Much of this site was greasy helix surface, with aromatic rings and leucines lying among acidic side chains and polar loops. A binder had to cover the oily parts while offering partners to any polar groups it buried along the way. The target was a cyanobacterial VapC family toxin from a type II toxin-antitoxin system, and the binder was a nanobody. Every structure and outcome here was computed, and none was measured.

Target sequence: MSHKKAYIDSGVLITAFQGIQSASIKAYQILNDENRQFASSRFVQLEVLPKATFNKQQEEIEFYETFFLAVNYWATDLEKIIQNAHEIAGTYGLAAMDALHVAAALQIRPLA

Starting nanobody: EVQLVESGGGLVQAGGSLRLSCVASGIDVGYDFLAWYRQPPGNERDWVATIFRGVTNYADSVKGRFTVSRDNAKNTLYLQMNSLEPEDTATYYCWDGTGRIWGQGTLVTVSS

The predicted pose of the binder on its target:
């Protein structure tokens, strides 16, 4: 059975860490799906780690760091991601960070 | 229904060792986001270690002394604690991200 690649953005990680809302259940279902391999990017790291560090939220930092150690695929061609995010944001009206995440996800799993 | 039951706590001399167990039901220990926390007397709960899909991460204060492991056949998470110090005295809890559930805790007392 083939594994599904999933780009996990900051929203999923933040929601999973919060732990007490109904959205957290869905986030954990994604993270605990044994058939799923994870992808991420340094944009996700930038979005979640500095704020947790500034707020001295050690449990939050350790949650994110453990997830990042478990990532199977890293979207690493940052220049191409930024270039493609510009086009994506212009085409679909996305905010900058959303467009970067979409572009990073496409770098990992191009649409057919 | 998710349940977590910790055991293995007790009184131990400084420099000694102890192994804590967390028996889980309703989740798959091999894939769920699991953690050990501890609450020293009169203090807030502190993160100790996290395991996710075989990737482990540790608080700096326990790194090199504590080891998280699991036995999937028994659906059990372990915390092997070596070179124990009086500062390790706490109630130890296991935590599951899928159910957002804490165990009831097991008390570890390290005497000098």
């Amino acid at each position: 059975m083939s594994h599904k690649k999933a780009y996990i953005d900051s929203g999923v990680l933040i929601t999973a860490f919060q732990g007490i809302q109904s959205a957290s259940i869905k986030a954990y279902q994604i993270l605990n799906d044994e058939n799923r391999q994870f992808a991420s990017s340094r944009f996700v790291q930038l979005e979640v780690l500095p704020k947790a560090t500034f707020n001295k939220q050690q449990e939050e930092i350790e949650f994110y760091e453990t997830f990042f150690l478990a990532v199977n695929y890293w979207a690493t061609d940052l220049e191409k991601i930024i270039q493609n995010a510009h086009e994506i944001a212009g085409t679909y009206g996305l905010a900058a960070m959303d467009a970067l995440h979409v572009a990073a996800a496409l770098q990992i799993r191009p649409l057919a | 229904e998710v349940q977590l039951v910790e055991s293995g706590g007790g009184l131990v001399q400084a420099g000694g060792s102890l192994r804590l167990s967390c028996v889980a039901s309703g989740i798959d220990v091999g894939y769920d986001f699991l953690a050990w926390y501890r609450q020293p007397p009169g203090n807030e709960r502190d993160w100790v270690a996290t395991i996710f899909r075989g990737v482990t991460n540790y608080a700096d204060s326990v790194k090199g002394r504590f080891t998280v492991s699991r036995d999937n056949a028994k659906n059990t998470l372990y915390l092997q604690m070596n070179s124990l110090e009086p500062e390790d005295t706490a109630t130890y809890y296991c935590w599951d991200g899928t159910g957002r559930i804490w165990g009831q805790g097991t008390l570890v007392t390290v005497s000098s």

Numbering runs sequentially along each chain and follows no antibody scheme. At the start, the binder's F33 in CDR1 lay on the target's F63 and T66, and its F52 in CDR2 lay on the target's L31, F38 and A70. The neighbouring binder residue, R53, hydrogen bonded to target backbone, while CDR3 reached the target's S24 and N32.

The first design changed G to H at position 97, in CDR3. The predicted call was much stronger binding. Glycine had only grazed the target's Y28, whereas histidine packed against its F63, probably filling space left empty before. The binder's R100 also gained a hydrogen bond to the backbone of target A16. This became the running best.

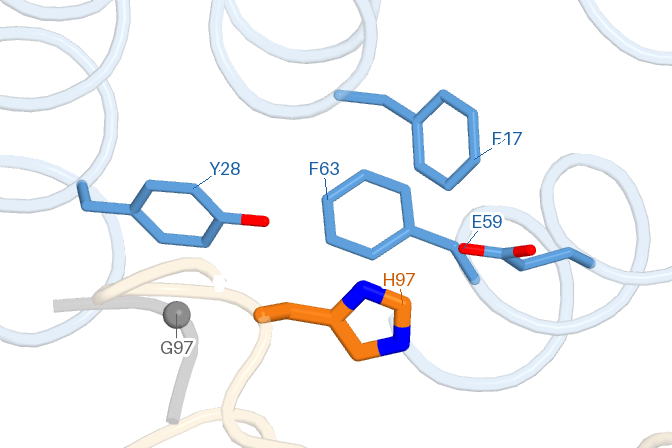
G to H at position 97 near target F17, Y28, E59 and F63, with the old side chain in gray, the new one in orange and target residues in blue. Dashes in these pictures mark polar contacts in a single prediction; the text goes by what most predictions agree on, which may be fewer bonds.

Changing R to I at position 100, also in CDR3, was predicted to impair binding severely. Arginine had hydrogen bonded to the target's S24 and to the backbone of A16, F17 and G19. Isoleucine, whose side chain cannot donate hydrogen bonds, merely rested on G19. Losing that polar network was the likely cost, and arginine stayed.

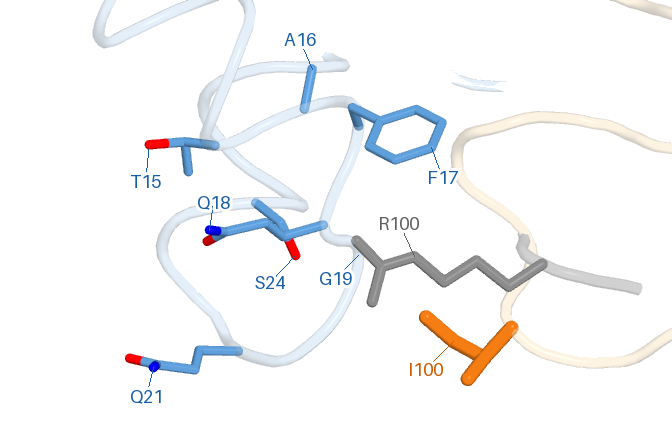
R to I at position 100, beside target A16, F17, G19 and S24.

When it came to H to W at position 97, predicted binding stayed about where it was. The larger ring kept the target's F63 and added its F17, Y28 and E59, while the binder's R100 lost its bond to target G19. Touching more surface brought no evident gain, so histidine remained.

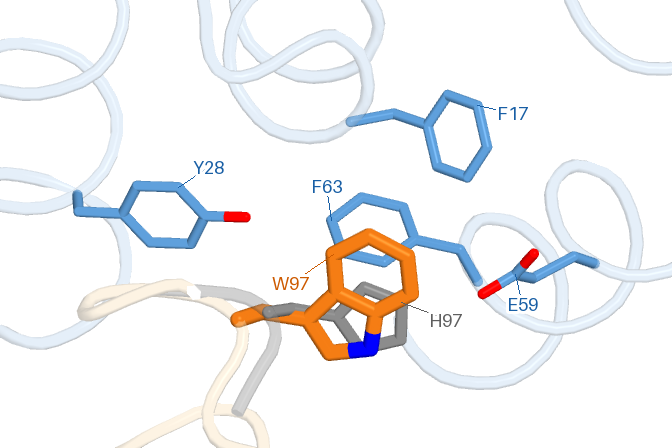
H to W at position 97, among target F17, Y28, E59 and F63.

What V to M at position 55, in CDR2, and R to N at position 100 produced together was weaker predicted binding. Methionine kept the target's A70 but lost L69. Asparagine, perhaps too short to reach where arginine had bonded, made no lasting contact. Either edit could have been responsible, and neither was kept.

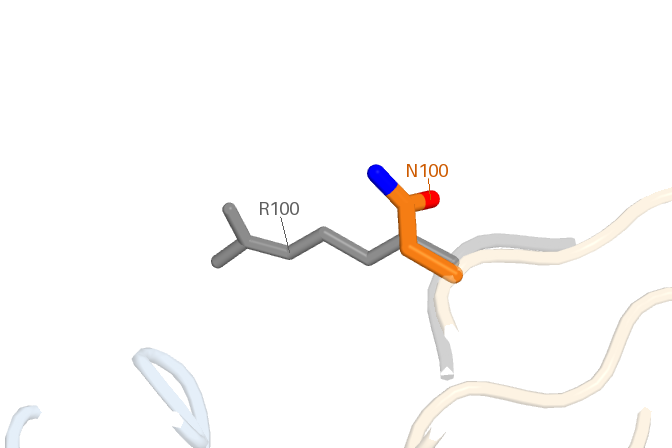
R to N at position 100, with the old binder laid onto the new pose and no target residue near enough to draw.

On its own, the variant with F to H at position 52 was expected to bind far less tightly than the running best. Phenylalanine had nestled among the target's L31, F38, F67 and A70. Histidine traded that packing for hydrogen bonds to the target's N32 and L31 backbone, apparently a poor exchange in such an oily hollow. The edit was dropped.

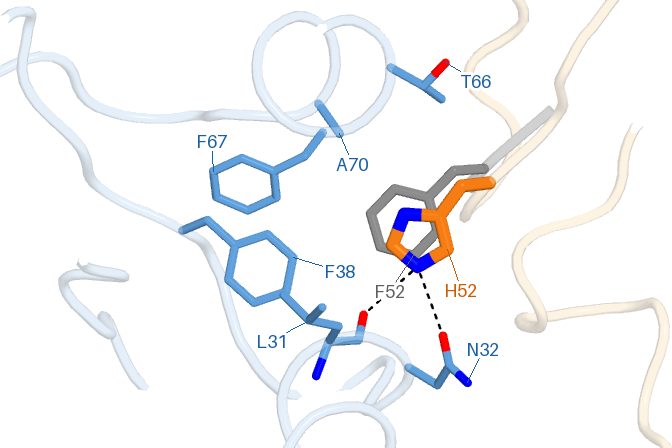
F to H at position 52, among target L31, N32, F38, F67 and A70.

With F to W at position 33, F to Y at position 52 and R to L at position 100, computed affinity was lower than the running best's. Tryptophan kept the old contacts and added the target's L31. Tyrosine bonded to that residue's backbone but lost the target's F38 and F67, and leucine gave up arginine's hydrogen bonds to lie on target Q21 and I25. The effects could not be separated, and all were set aside.

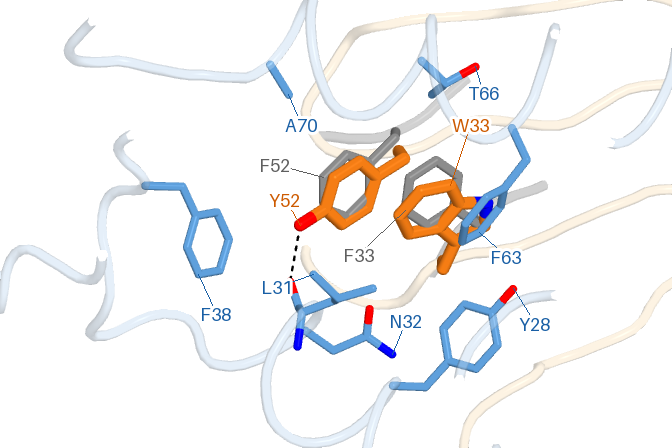
F to W at position 33 and F to Y at position 52, near target Y28, L31, F38, F63, T66 and A70.

The next design combined F to P at position 33, R to Y at position 53 and R to E at position 100. The predicted call was much weaker binding. The binder could not be placed reliably, so no new contacts could be read. Removing a ring from the target's F63 and F67, along with arginines that bonded to its backbone, plausibly cost too many anchors. The running best stood.

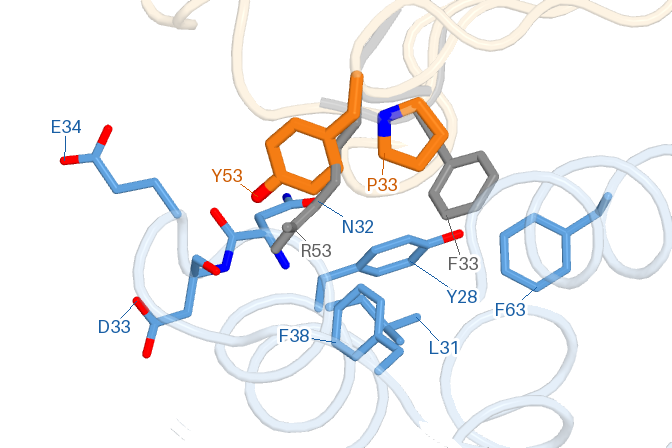
R to Y at position 53 and F to P at position 33, laid onto the earlier pose near target L31, D33, F38 and F63.

Together, D to G at position 32 in CDR1, V to A at position 55 and T to E at position 98 in CDR3 were predicted to improve binding. Glycine gave up aspartate's hydrogen bond to the target's N32. Alanine still touched target L69 and A70, and glutamate, like threonine, lay on target Y28 and bonded to N32. The binder's R100 lost its bonds to target A16 and G19. These contacts did not explain the gain, but all three edits entered the running best.

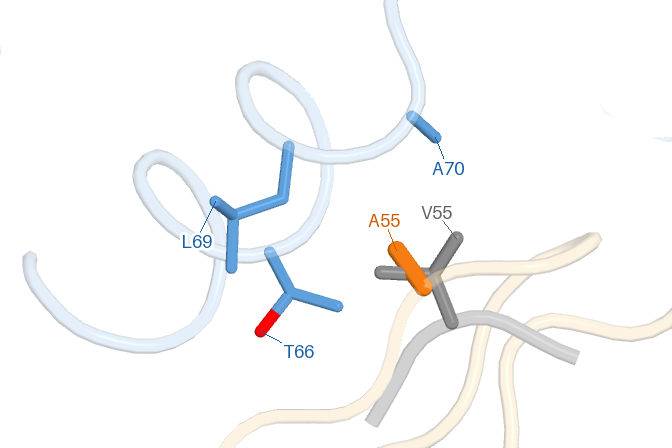
V to A at position 55, beside target T66, L69 and A70.

As for G to N at position 99, in CDR3, modelled binding was essentially unchanged. Neither residue made lasting contact with the target, which probably left the amide nothing to contribute. Glycine was retained.

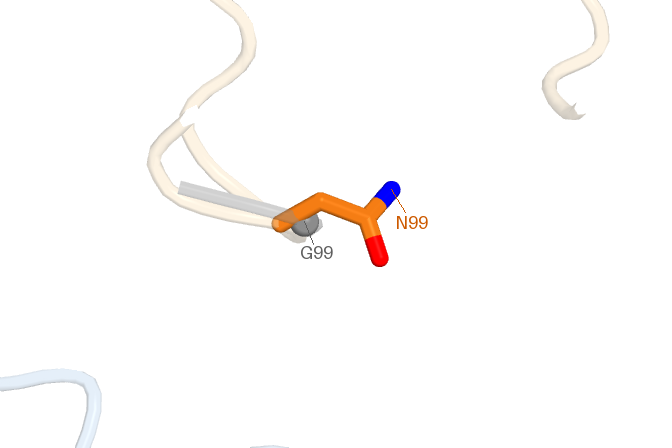
G to N at position 99, with no target residue near enough to draw.

What N to R at position 57, in CDR2, produced was about the same predicted binding. Asparagine had skimmed the target's E62, E65, T66 and L69. Arginine formed a salt bridge with E62 and packed on the others. Exposed salt bridges often barely repay the water they displace, which may have applied here. The edit was not kept.

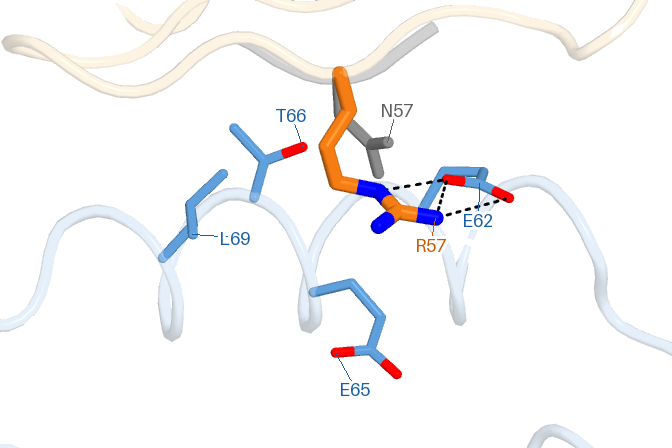
N to R at position 57, facing target E62, E65, T66 and L69.

A variant with F to I at position 52, N to T at position 57 and E to M at position 98 was expected to bind less tightly than the running best. Isoleucine shifted toward the target's F63 and T66, leaving L31 and F38. Threonine bonded to target T66, while methionine stayed on target Y28 but lost the bond to N32. The missing ring or the missing bond may have mattered, and none of the edits survived.

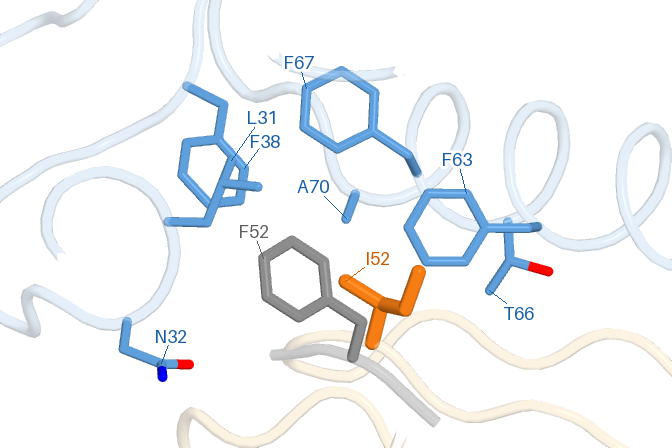
F to I at position 52, among target L31, F38, F63, T66, F67 and A70.

For F to W at position 33, F to D at position 52 and R to S at position 100, computed affinity was far lower. No dependable pose emerged. Putting a carboxylate where phenylalanine had met the target's L31, F38 and F67 was a likely problem, though the other edits could have contributed. This design was discarded.

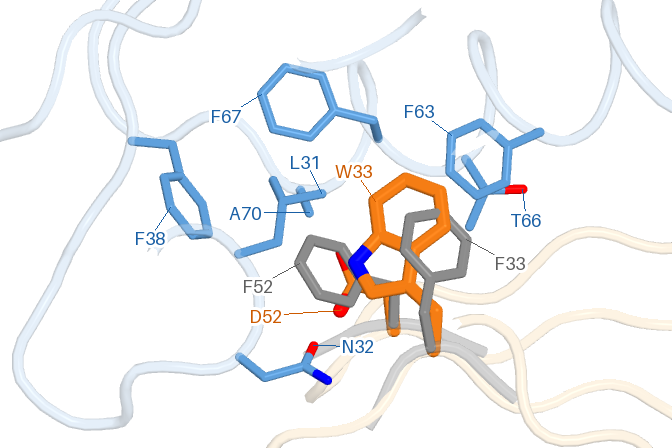
F to W at position 33 and F to D at position 52, laid onto the earlier pose near target L31, F38, F63 and F67.

Another design paired Y to H at position 31, in CDR1, with A to M at position 55. The predicted call was reduced binding. Histidine still lay on the target's E34 and methionine on its L69 and A70, so the contacts offered no explanation. Methionine at 55 had again appeared in a losing design, though never alone. Both edits were dropped.

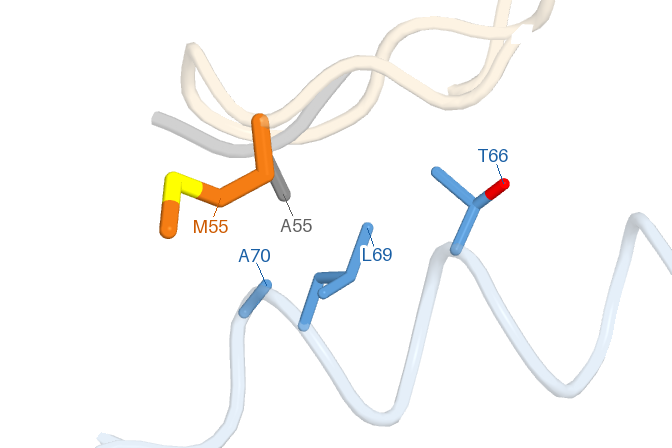
A to M at position 55, beside target T66, L69 and A70.

N to Y at position 57 with R to E at position 100 was predicted to impair binding greatly. The model found no convincing placement. Arginine had bonded to the backbone of target F17, and glutamate cannot donate to a backbone carbonyl, although tyrosine might also have crowded the target helix around T66. Neither edit was carried forward.

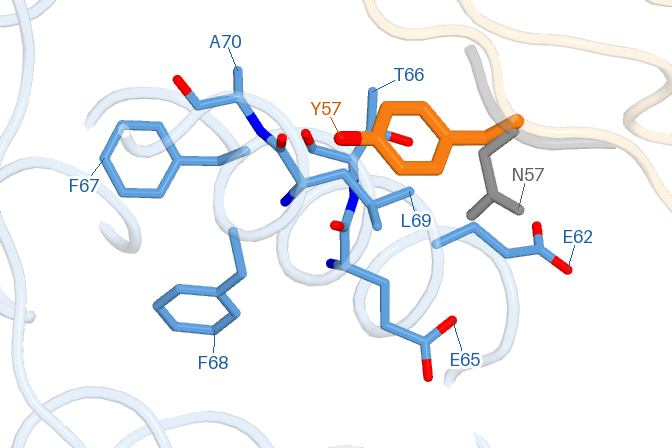
N to Y at position 57, laid onto the earlier pose near target E62, E65, T66 and L69.

When it came to R to V at position 100, predicted binding got worse. Arginine's bond to target F17 and its packing on G19 vanished, and valine made no stable contact in their place. As with isoleucine, a branched hydrocarbon seemed ill suited to this polar edge. Arginine stayed.

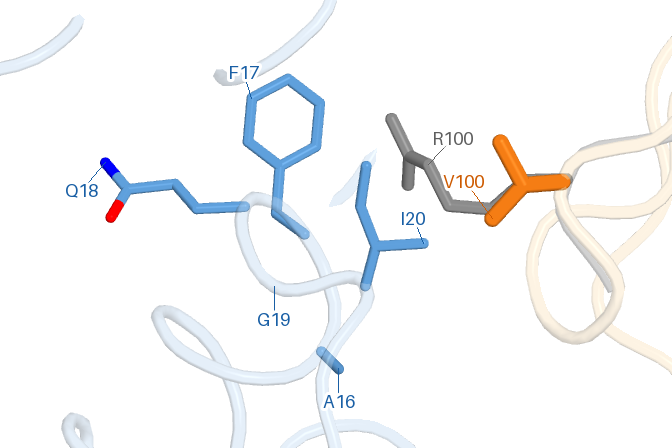
R to V at position 100, near target A16, F17, Q18 and G19.

What R to H at position 100 produced was roughly unaltered predicted binding. Histidine rested on the target's G19 without the bond to F17, suggesting that this bond was dispensable. Isoleucine had made the same contact in an earlier design and fared badly, so polarity may have mattered more than any particular bond. The running best was unchanged.

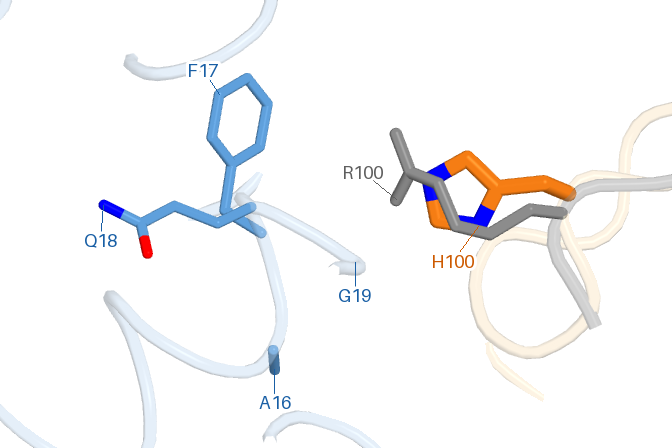
R to H at position 100, near target A16, F17, Q18 and G19.

The variant with F to V at position 33 and F to N at position 52 was expected to bind far less tightly than the running best. Its position on the target was left uncertain. Both rings covering the patch around target F38, F63 and F67 were gone, and the smaller replacements presumably could not fill in. The phenylalanines remained.

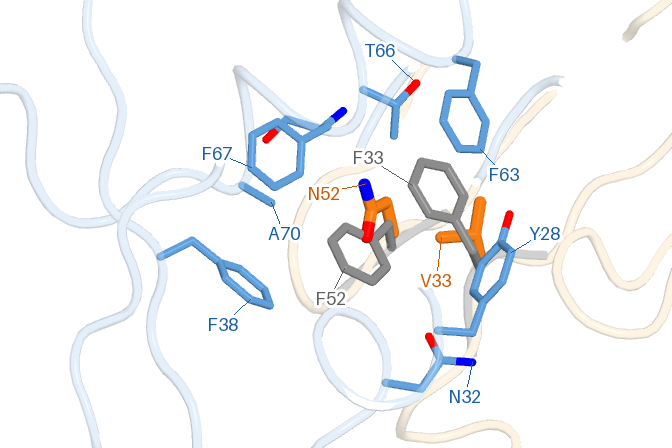
F to N at position 52 and F to V at position 33, laid onto the earlier pose near target F38, F63, F67 and A70.

With Y to L at position 31 and R to K at position 100, computed affinity was higher. Leucine lay on the target's E34 as tyrosine had, and lysine bonded to the backbone of target A16, where arginine had used F17. The binder's N57 settled onto target T66, and its D28 no longer sat close to target E34, possibly easing a repulsion. Neither edit could be credited alone, and both joined the running best.

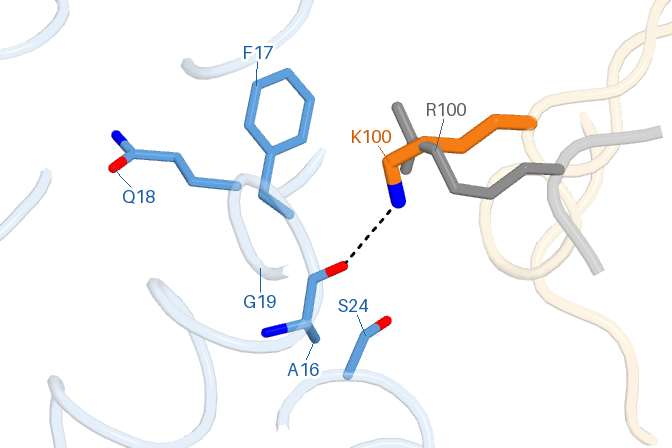
R to K at position 100, near target A16, F17, G19 and S24.

In the design with H to Y at position 97, the predicted call was little change in binding. Tyrosine kept the target's F63 and added F17, while the binder's N57 lost a hydrogen bond to target T66. As with tryptophan, a larger ring seemed to offer no net advantage, and histidine stayed.

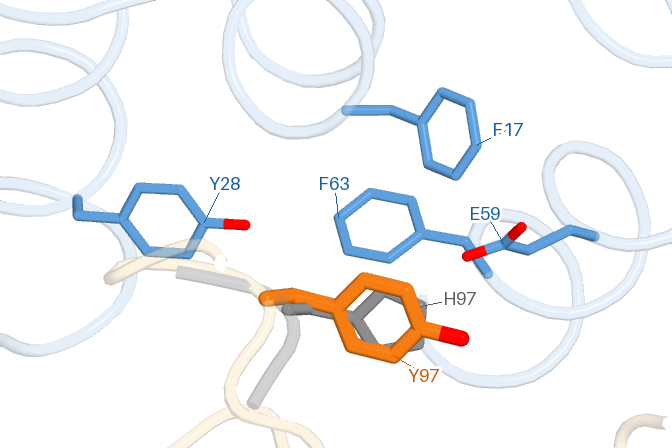
H to Y at position 97, among target F17, Y28, E59 and F63.

The best design overall was the one that had added L31 and K100 to the binder's earlier G32, A55, H97 and E98. It had a confidently modelled interface and was predicted to bind far better than the start.

Final nanobody: EVQLVESGGGLVQAGGSLRLSCVASGIDVGLGFLAWYRQPPGNERDWVATIFRGATNYADSVKGRFTVSRDNAKNTLYLQMNSLEPEDTATYYCWDHEGKIWGQGTLVTVSS

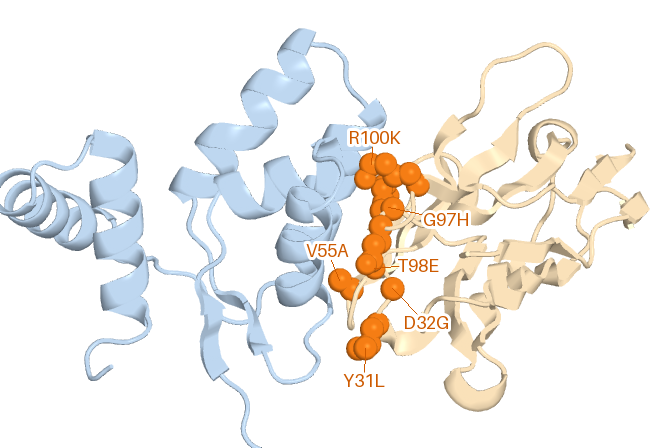
The final complex, with the target in pale blue, the binder in pale orange and side chains that differ from the start as orange spheres.

For this target, the predictions favored an aromatic core. The binder's F52 covered target L31, F38, F67 and A70, and its F33 covered target F63, T66 and F67. A ring at binder position 97 also met F63, with histidine, tryptophan and tyrosine performing about equally. Every replacement at 52 fared worse, as did every one at 33, although 33 was never edited alone.

Around that core, the favored design kept polar partners: R53 for the target backbone at L31, D33 and R36, and E98 for target N32, though neither was tested in isolation. Binder position 100 did best with lysine, arginine or histidine. Leucine at 31 and alanine at 55 were compatible with the best predicted binding, while an added salt bridge at 57 or an amide at 99 brought nothing evident. The predictions argued most clearly against a polar residue at 52 and a branched hydrocarbon at 100, and, less directly, against an acid at 100 or methionine at 55.